User: The target is Gll3955 protein from Gloeobacterales: MWRSGVLAGLAAGLVLPGLVSAQADIQNNYNGAYLEGRSVAEQNLKQAQFYKANLRGVDFSSSDLRGASLFAASLRGANFNKARLDDAELSNADLQGAKLDQAVLAGAYMTAARLKDVSVDGADFTGTIINNQQKTYQCGRATGTNGLTKRQTRRTLGC

The starting minibinder is: MDRLEKEILRTADFLSEEKLEKGIFTEKEIETVREKALKFYRENAGKSARDAVADAADFIVAVFSPEFSDVEYSEEELEKILS

Modelled complex:
Amino acid sequence: MWRSGVLAGLAAGLVLPGLVSAQADIQNNYNGAYLEGRSVAEQNLKQAQFYKANLRGVDFSSSDLRGASLFAASLRGANFNKARLDDAELSNADLQGAKLDQAVLAGAYMTAARLKDVSVDGADFTGTIINNQQKTYQCGRATGTNGLTKRQTRRTLGC
Amino acid sequence: MDRLEKEILRTADFLSEEKLEKGIFTEKEIETVREKALKFYRENAGKSARDAVADAADFIVAVFSPEFSDVEYSEEELEKILS
């Protein structure tokens, strides 16, 4: 709101500080971008496109990623704590070591996502499409209740 | 084609891309896996589309990325799957 140079972003989408080199467009298109280690916490990234982007260690905490595409993105160690990922595409993404504590993933697509060592305390997986192997693995370690949705992580996984 | 069918195919194509380039799988073998995964999904989606797509994805992973699967197919089983 208070940034000078608020362009036609309301009509063409928002341009994130520090992501200008990510080739943002009218649909927040960051496909293939190299953004490793960047902080984009607390940002509105609804429907943003990160297809095959390098997002290792990126801080997405508390960001709104509803409907975003992270298909096949490299997300090792990325921070999604308290992020909104409802209906996001995370299929085939490499999320090893990522943090999803308190994230909302309701209805997200996570087929073939790599979730080894992901923290999921308080995450909400209601309606998430996730491989049964990963569902079983996360059920052995899931704890907590989501502060926004009030749903218990284990119940949202169908444990 | 519905969205979950597209998800199955996109997953199969992504996981098989390098294997095709290296000659580990042929285009025909990849198409066979795609068709079998879709067939399974279609036969089971009426009960639970979510479970059917997840199970189809488990199958695709077991064939194309076995290092990420708890399922190990024997050489004989793979021959049947790929034919």

Advisor: All structures and effects described here are model predictions, untested by experiment.

User: In the binder's first helix, Glu7 hydrogen-bonds to target Ser91 and Thr111 near like-charged Glu89, while Phe14 rests against target Lys52, Phe71, Ala72 and Asn92. With p.Glu7His and p.Phe14Tyr, does it hold on as well?

Advisor: No, it is predicted to hold less well, with no reliable pose. Lost hydrogen bonds or the added hydroxyl could be responsible. The starting binder remains the working design.

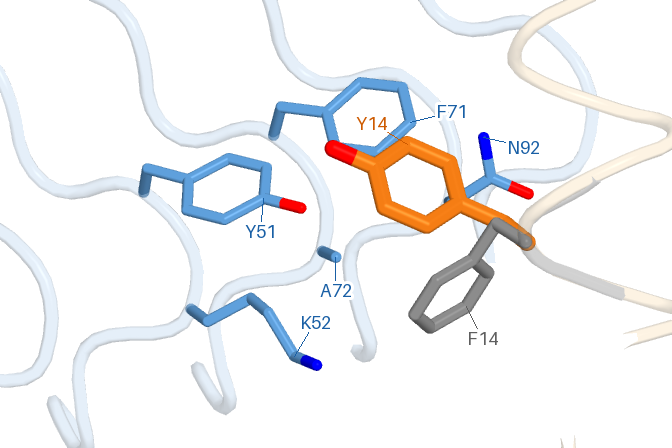
Binder p.Phe14Tyr (old side chain gray, new orange) beside target Lys52, Phe71, Ala72 and Asn92 (blue). These views use one predicted model apiece and draw its polar contacts as dashes; only those that persist from model to model count as bonds in the text.

User: Binder Arg10, in the first helix, touches target Phe71 and forms a salt bridge with Glu89. Does p.Arg10Trp bind more tightly?

Advisor: Yes, far more tightly in the prediction, and this becomes the working design. Trp10 gives up the salt bridge but keeps Phe71, where a broad aromatic ring probably buries more nonpolar surface. Binder Arg3 now pairs with Glu89.

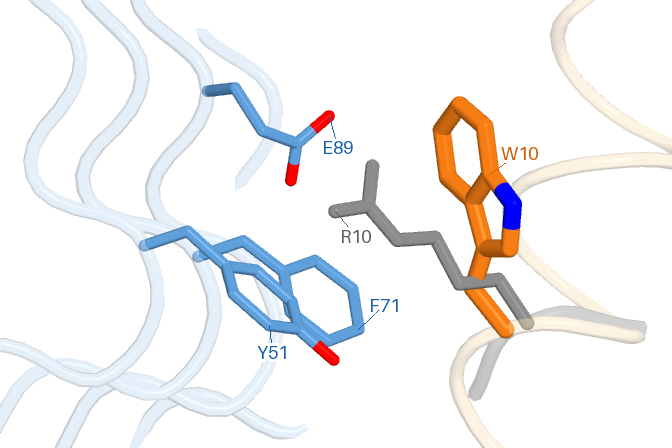
Binder p.Arg10Trp with target Tyr51, Phe71 and Glu89.

User: Binder Leu4 and Glu7 now both touch target Tyr109, third-helix Arg50 meets Gly127 and Ile129, and loop residue Asp70 meets Gln133. Do p.Leu4Phe, p.Glu7Asp, p.Arg50Asp and p.Asp70Leu disrupt association?

Advisor: Yes, predicted association is severely disrupted, leaving the binder's position uncertain. The shorter Asp7 might not reach target Ser91, but the changes cannot be separated.

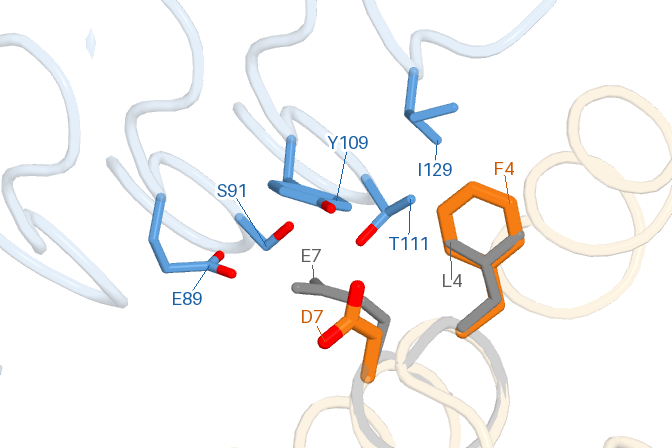
Binder p.Glu7Asp and p.Leu4Phe near target Glu89, Ser91, Tyr109 and Ile129.

User: At those same neighbors of target Tyr109, do p.Leu4Pro and p.Glu7Lys preserve, improve or reduce binding?

Advisor: Predicted binding is greatly reduced, with no dependable placement. Lysine could in principle pair with target Glu89, but it replaces the partner of Ser91, and proline may distort the helix.

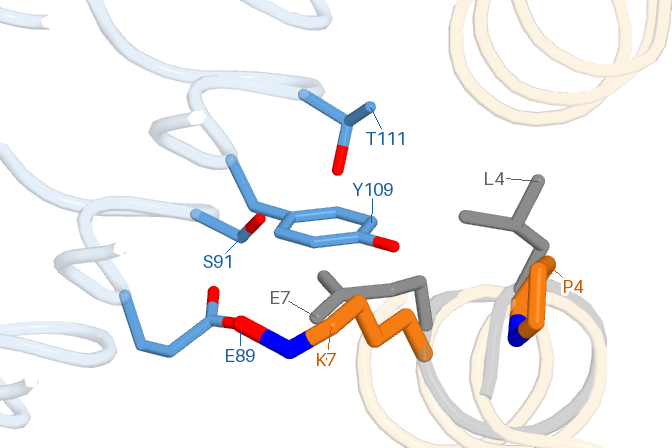
Binder p.Glu7Lys and p.Leu4Pro near target Glu89, Ser91 and Tyr109.

User: Binder Asp58, in the third helix, hydrogen-bonds to target Asn131, as Glu7 does to Ser91. Do p.Glu7Tyr and p.Asp58Glu strengthen the hold?

Advisor: No, modelled binding gets much weaker, and no clear pose emerges. Both side chains grow, which may misalign their hydrogen bonds.

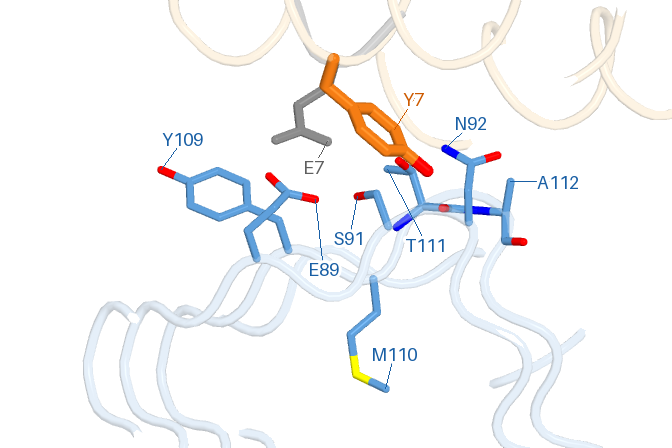
Binder p.Glu7Tyr near target Glu89, Ser91, Tyr109 and Thr111.

User: Binder Arg3 touches target Tyr109 as well as Glu89. Third-helix Ala54 meets Asn131, Asp55 grazes Asn132, and Asp70 meets Gln133. Does the hold survive p.Arg3Val, p.Ala54Thr, p.Asp55Thr and p.Asp70Lys?

Advisor: No, the expected hold is far poorer, without a trustworthy arrangement. Valine cannot make the salt bridge, though the other changes may contribute.

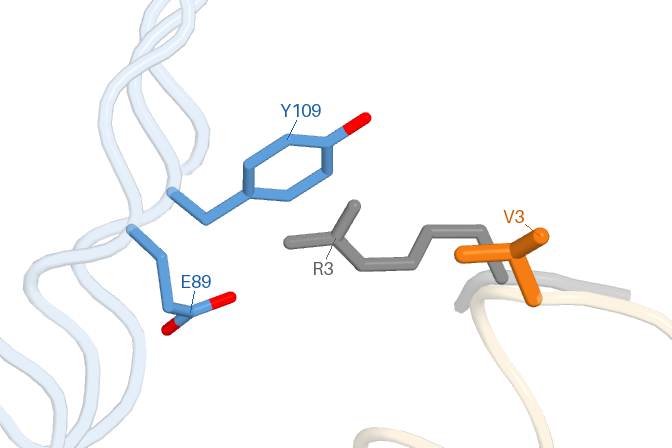
Binder p.Arg3Val beside target Glu89 and Tyr109.

User: Binder Phe14 still lies among target Lys52, Phe71, Ala72 and Asn92. Does p.Phe14Leu alone bind more tightly?

Advisor: No, much less tightly by prediction, and the docking becomes uncertain. Leucine is also hydrophobic, so this site probably needs phenylalanine's size and flat shape.

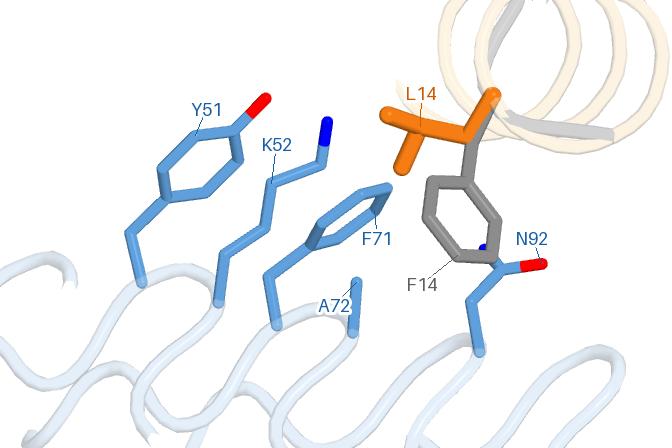
Binder p.Phe14Leu among target Lys52, Phe71, Ala72 and Asn92.

User: First-helix Thr11 hydrogen-bonds to target Asn92, while binder Arg3, Glu7 and Arg50 engage Glu89, Ser91 and Ile129, respectively. Do p.Arg3Met, p.Glu7Ala, p.Thr11Val and p.Arg50Ala disrupt association?

Advisor: Yes, computed association suffers badly, with no credible pose. Removing a salt bridge and hydrogen bonds together may leave polar target groups unpartnered.

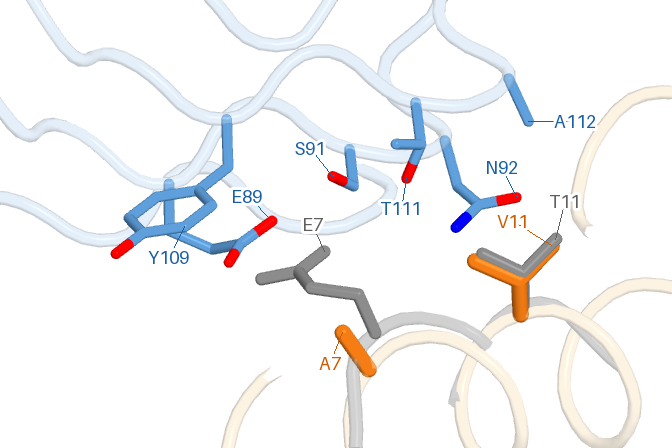
Binder p.Glu7Ala and p.Thr11Val near target Ser91, Asn92 and Tyr109.

User: In the binder's first helix, Leu4 touches target Tyr109 and Leu15 brushes Asn92. In its loop, Phe68 meets Arg114 and Asp70 meets Gln133. How does binding fare with p.Leu4Phe, p.Leu15Gln, p.Phe68Tyr and p.Asp70Glu?

Advisor: Predicted binding improves, making this the working design. Phe4 reaches target Ile129 as well as Tyr109, Gln15 hydrogen-bonds to Asn92, Tyr68 adds a hydrogen bond to Arg114, and Glu70 stays against Gln133. Extra nonpolar contact and better polar pairing may both help, but no change can be credited alone.

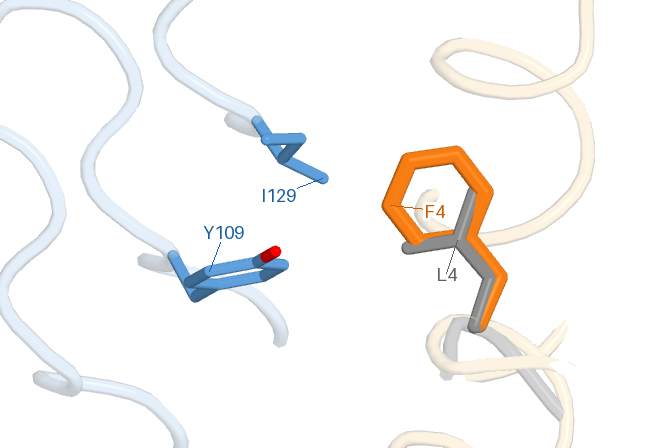
Binder p.Leu4Phe with target Tyr109 and Ile129.

User: First-helix Lys6 has no lasting target contact, whereas binder Phe14 occupies the site by target Phe71. Do p.Lys6Ser and p.Phe14Trp strengthen the hold?

Advisor: No, predicted binding gets weaker. Ser6 stays clear of the target and Trp14 keeps the same neighbors, so contacts do not explain it. The larger ring might fit less well, or serine might destabilize the helix.

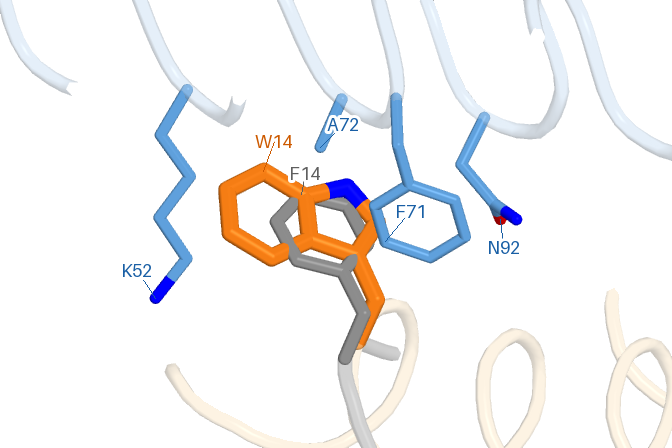
Binder p.Phe14Trp among target Lys52, Phe71, Ala72 and Asn92.

User: Binder Arg3 engages target Glu89 and Tyr109, and Gln15 hydrogen-bonds to Asn92. Does it hold on as well with p.Arg3Ser and p.Gln15Ala?

Advisor: No, the modelled hold is far weaker and its geometry unclear. Both replacements are probably too short to reach the former partners.

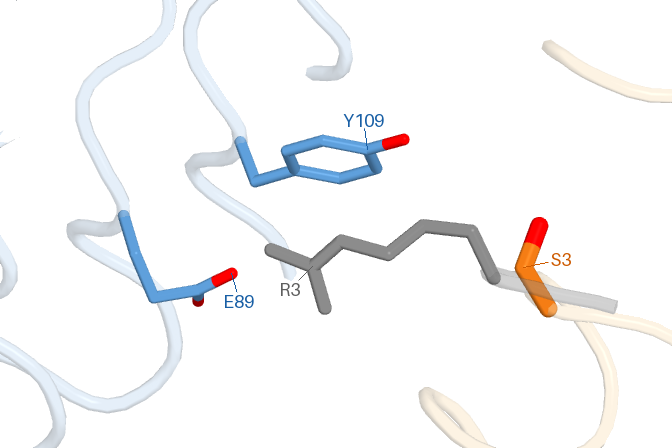
Binder p.Arg3Ser beside target Glu89 and Tyr109.

User: Binder Ala54 sits against target Asn131. Does p.Ala54Arg bind more tightly?

Advisor: No, less tightly in the model. Arg54 touches target Ile130, Asn131 and Asn132, while binder Val53 and Val61 gain contact with Ile129 and Ala112. However, binder Glu7 no longer leans on Tyr109, nor Asp58 on Asn131, suggesting that the bulk shifts the binder.

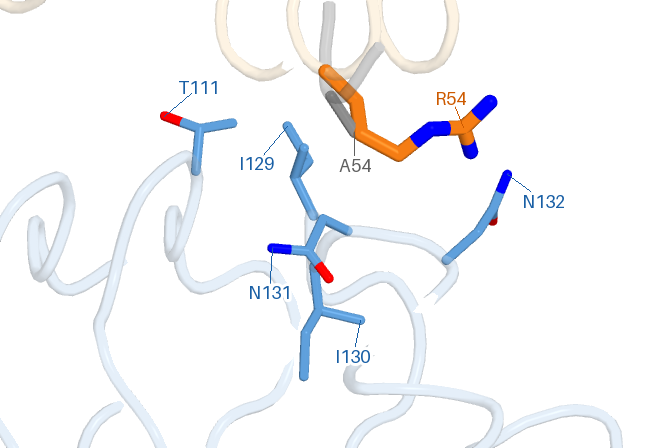
Binder p.Ala54Arg with target Ile130, Asn131 and Asn132.

User: Binder Glu7, Gln15 and Glu70 meet target Ser91, Asn92 and Gln133, respectively; first-helix Leu20 has no regular partner. Do p.Glu7Leu, p.Gln15Lys, p.Leu20Ala and p.Glu70Ile disrupt association?

Advisor: Yes, a large disruption is predicted, with no convincing placement. Leucine and isoleucine side chains cannot hydrogen-bond, so they may suit these polar neighbors poorly.

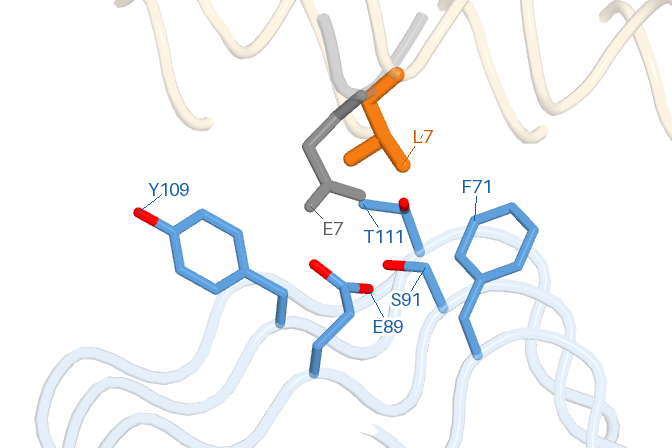
Binder p.Glu7Leu near target Glu89, Ser91 and Tyr109.

User: First-helix Glu17 forms a salt bridge with target Lys52, while second-helix Glu27 makes no consistent contact. Binder Glu7 and Gln15 still bond to Ser91 and Asn92. What follows p.Glu7Ile, p.Gln15Glu, p.Glu17Ala and p.Glu27Val?

Advisor: Expected binding is sharply reduced, and the pose is unresolved. Losing the Lys52 and Ser91 pairings is a plausible cause.

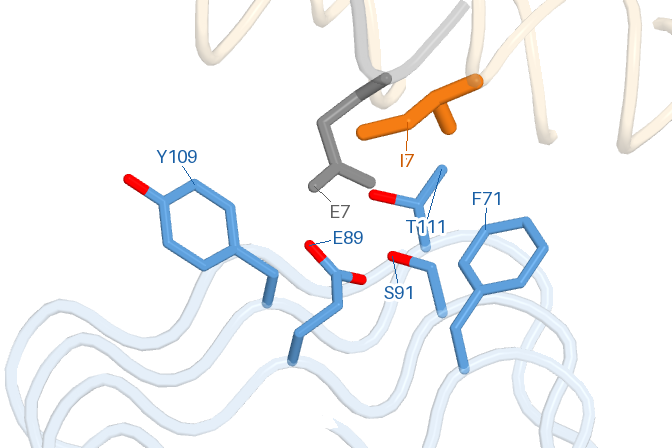
Binder p.Glu7Ile near target Glu89, Ser91 and Tyr109.

User: Binder Arg50 touches target Gly127 and Ile129, hydrogen-bonding to the Gly127 backbone. Binder loop residue Val71 has no stable contact. Do p.Arg50Ser and p.Val71Lys strengthen the hold?

Advisor: Yes, predicted binding strengthens, and both changes are kept. Ser50 retains only Ile129, Lys71 finds no partner, and binder Trp10 gains target Leu16. The binder may settle differently, but which change matters is unclear.

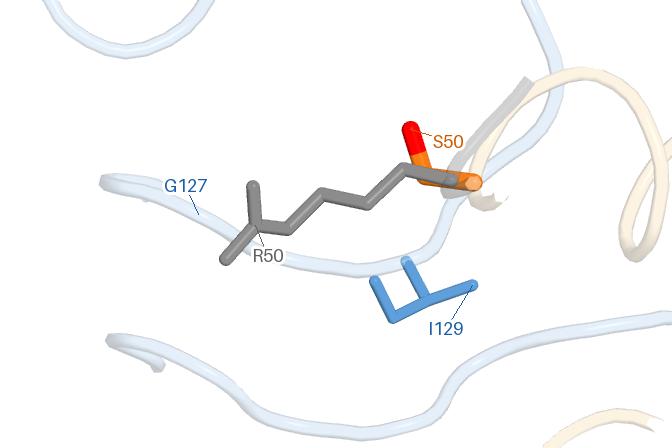
Binder p.Arg50Ser with target Gly127 and Ile129.

User: Which design is best overall, and what does this target want?

Advisor: That last design, with a confidently modelled interface and far better predicted binding than the start: MDRFEKEILWTADFQSEEKLEKGIFTEKEIETVREKALKFYRENAGKSASDAVADAADFIVAVFSPEYSEKEYSEEELEKILS

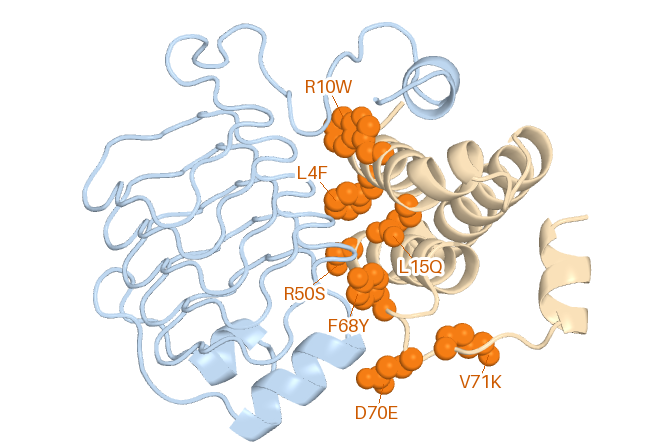
The final complex, with the target pale blue, the binder pale orange and changed side chains as orange spheres.

The predictions favor aromatic side chains along the binder's first helix. Trp10, the clearest single gain, ends up against target Leu10, Leu16, Pro17 and Phe71. Phe14 fills the neighboring site, and Phe4 spans Tyr109 and Ile129.

They also favor polar partners, though the evidence comes from combined changes: binder Arg3 for target Glu89, Glu7 for Ser91, Thr11 and Gln15 for Asn92, and Glu17 for Lys52. Beyond that helix, small Ser50 and Ala54 meet target Ile129 and Asn131, Asp58 bonds to Asn131, and Tyr68 and Glu70 meet Arg114 and Gln133.

The predictions argue against leucine at binder position 14, arginine at 54, and replacing Arg3 or Glu7. Despite the like charge nearby, every design that replaces Glu7 fares worse, although always with other changes alongside.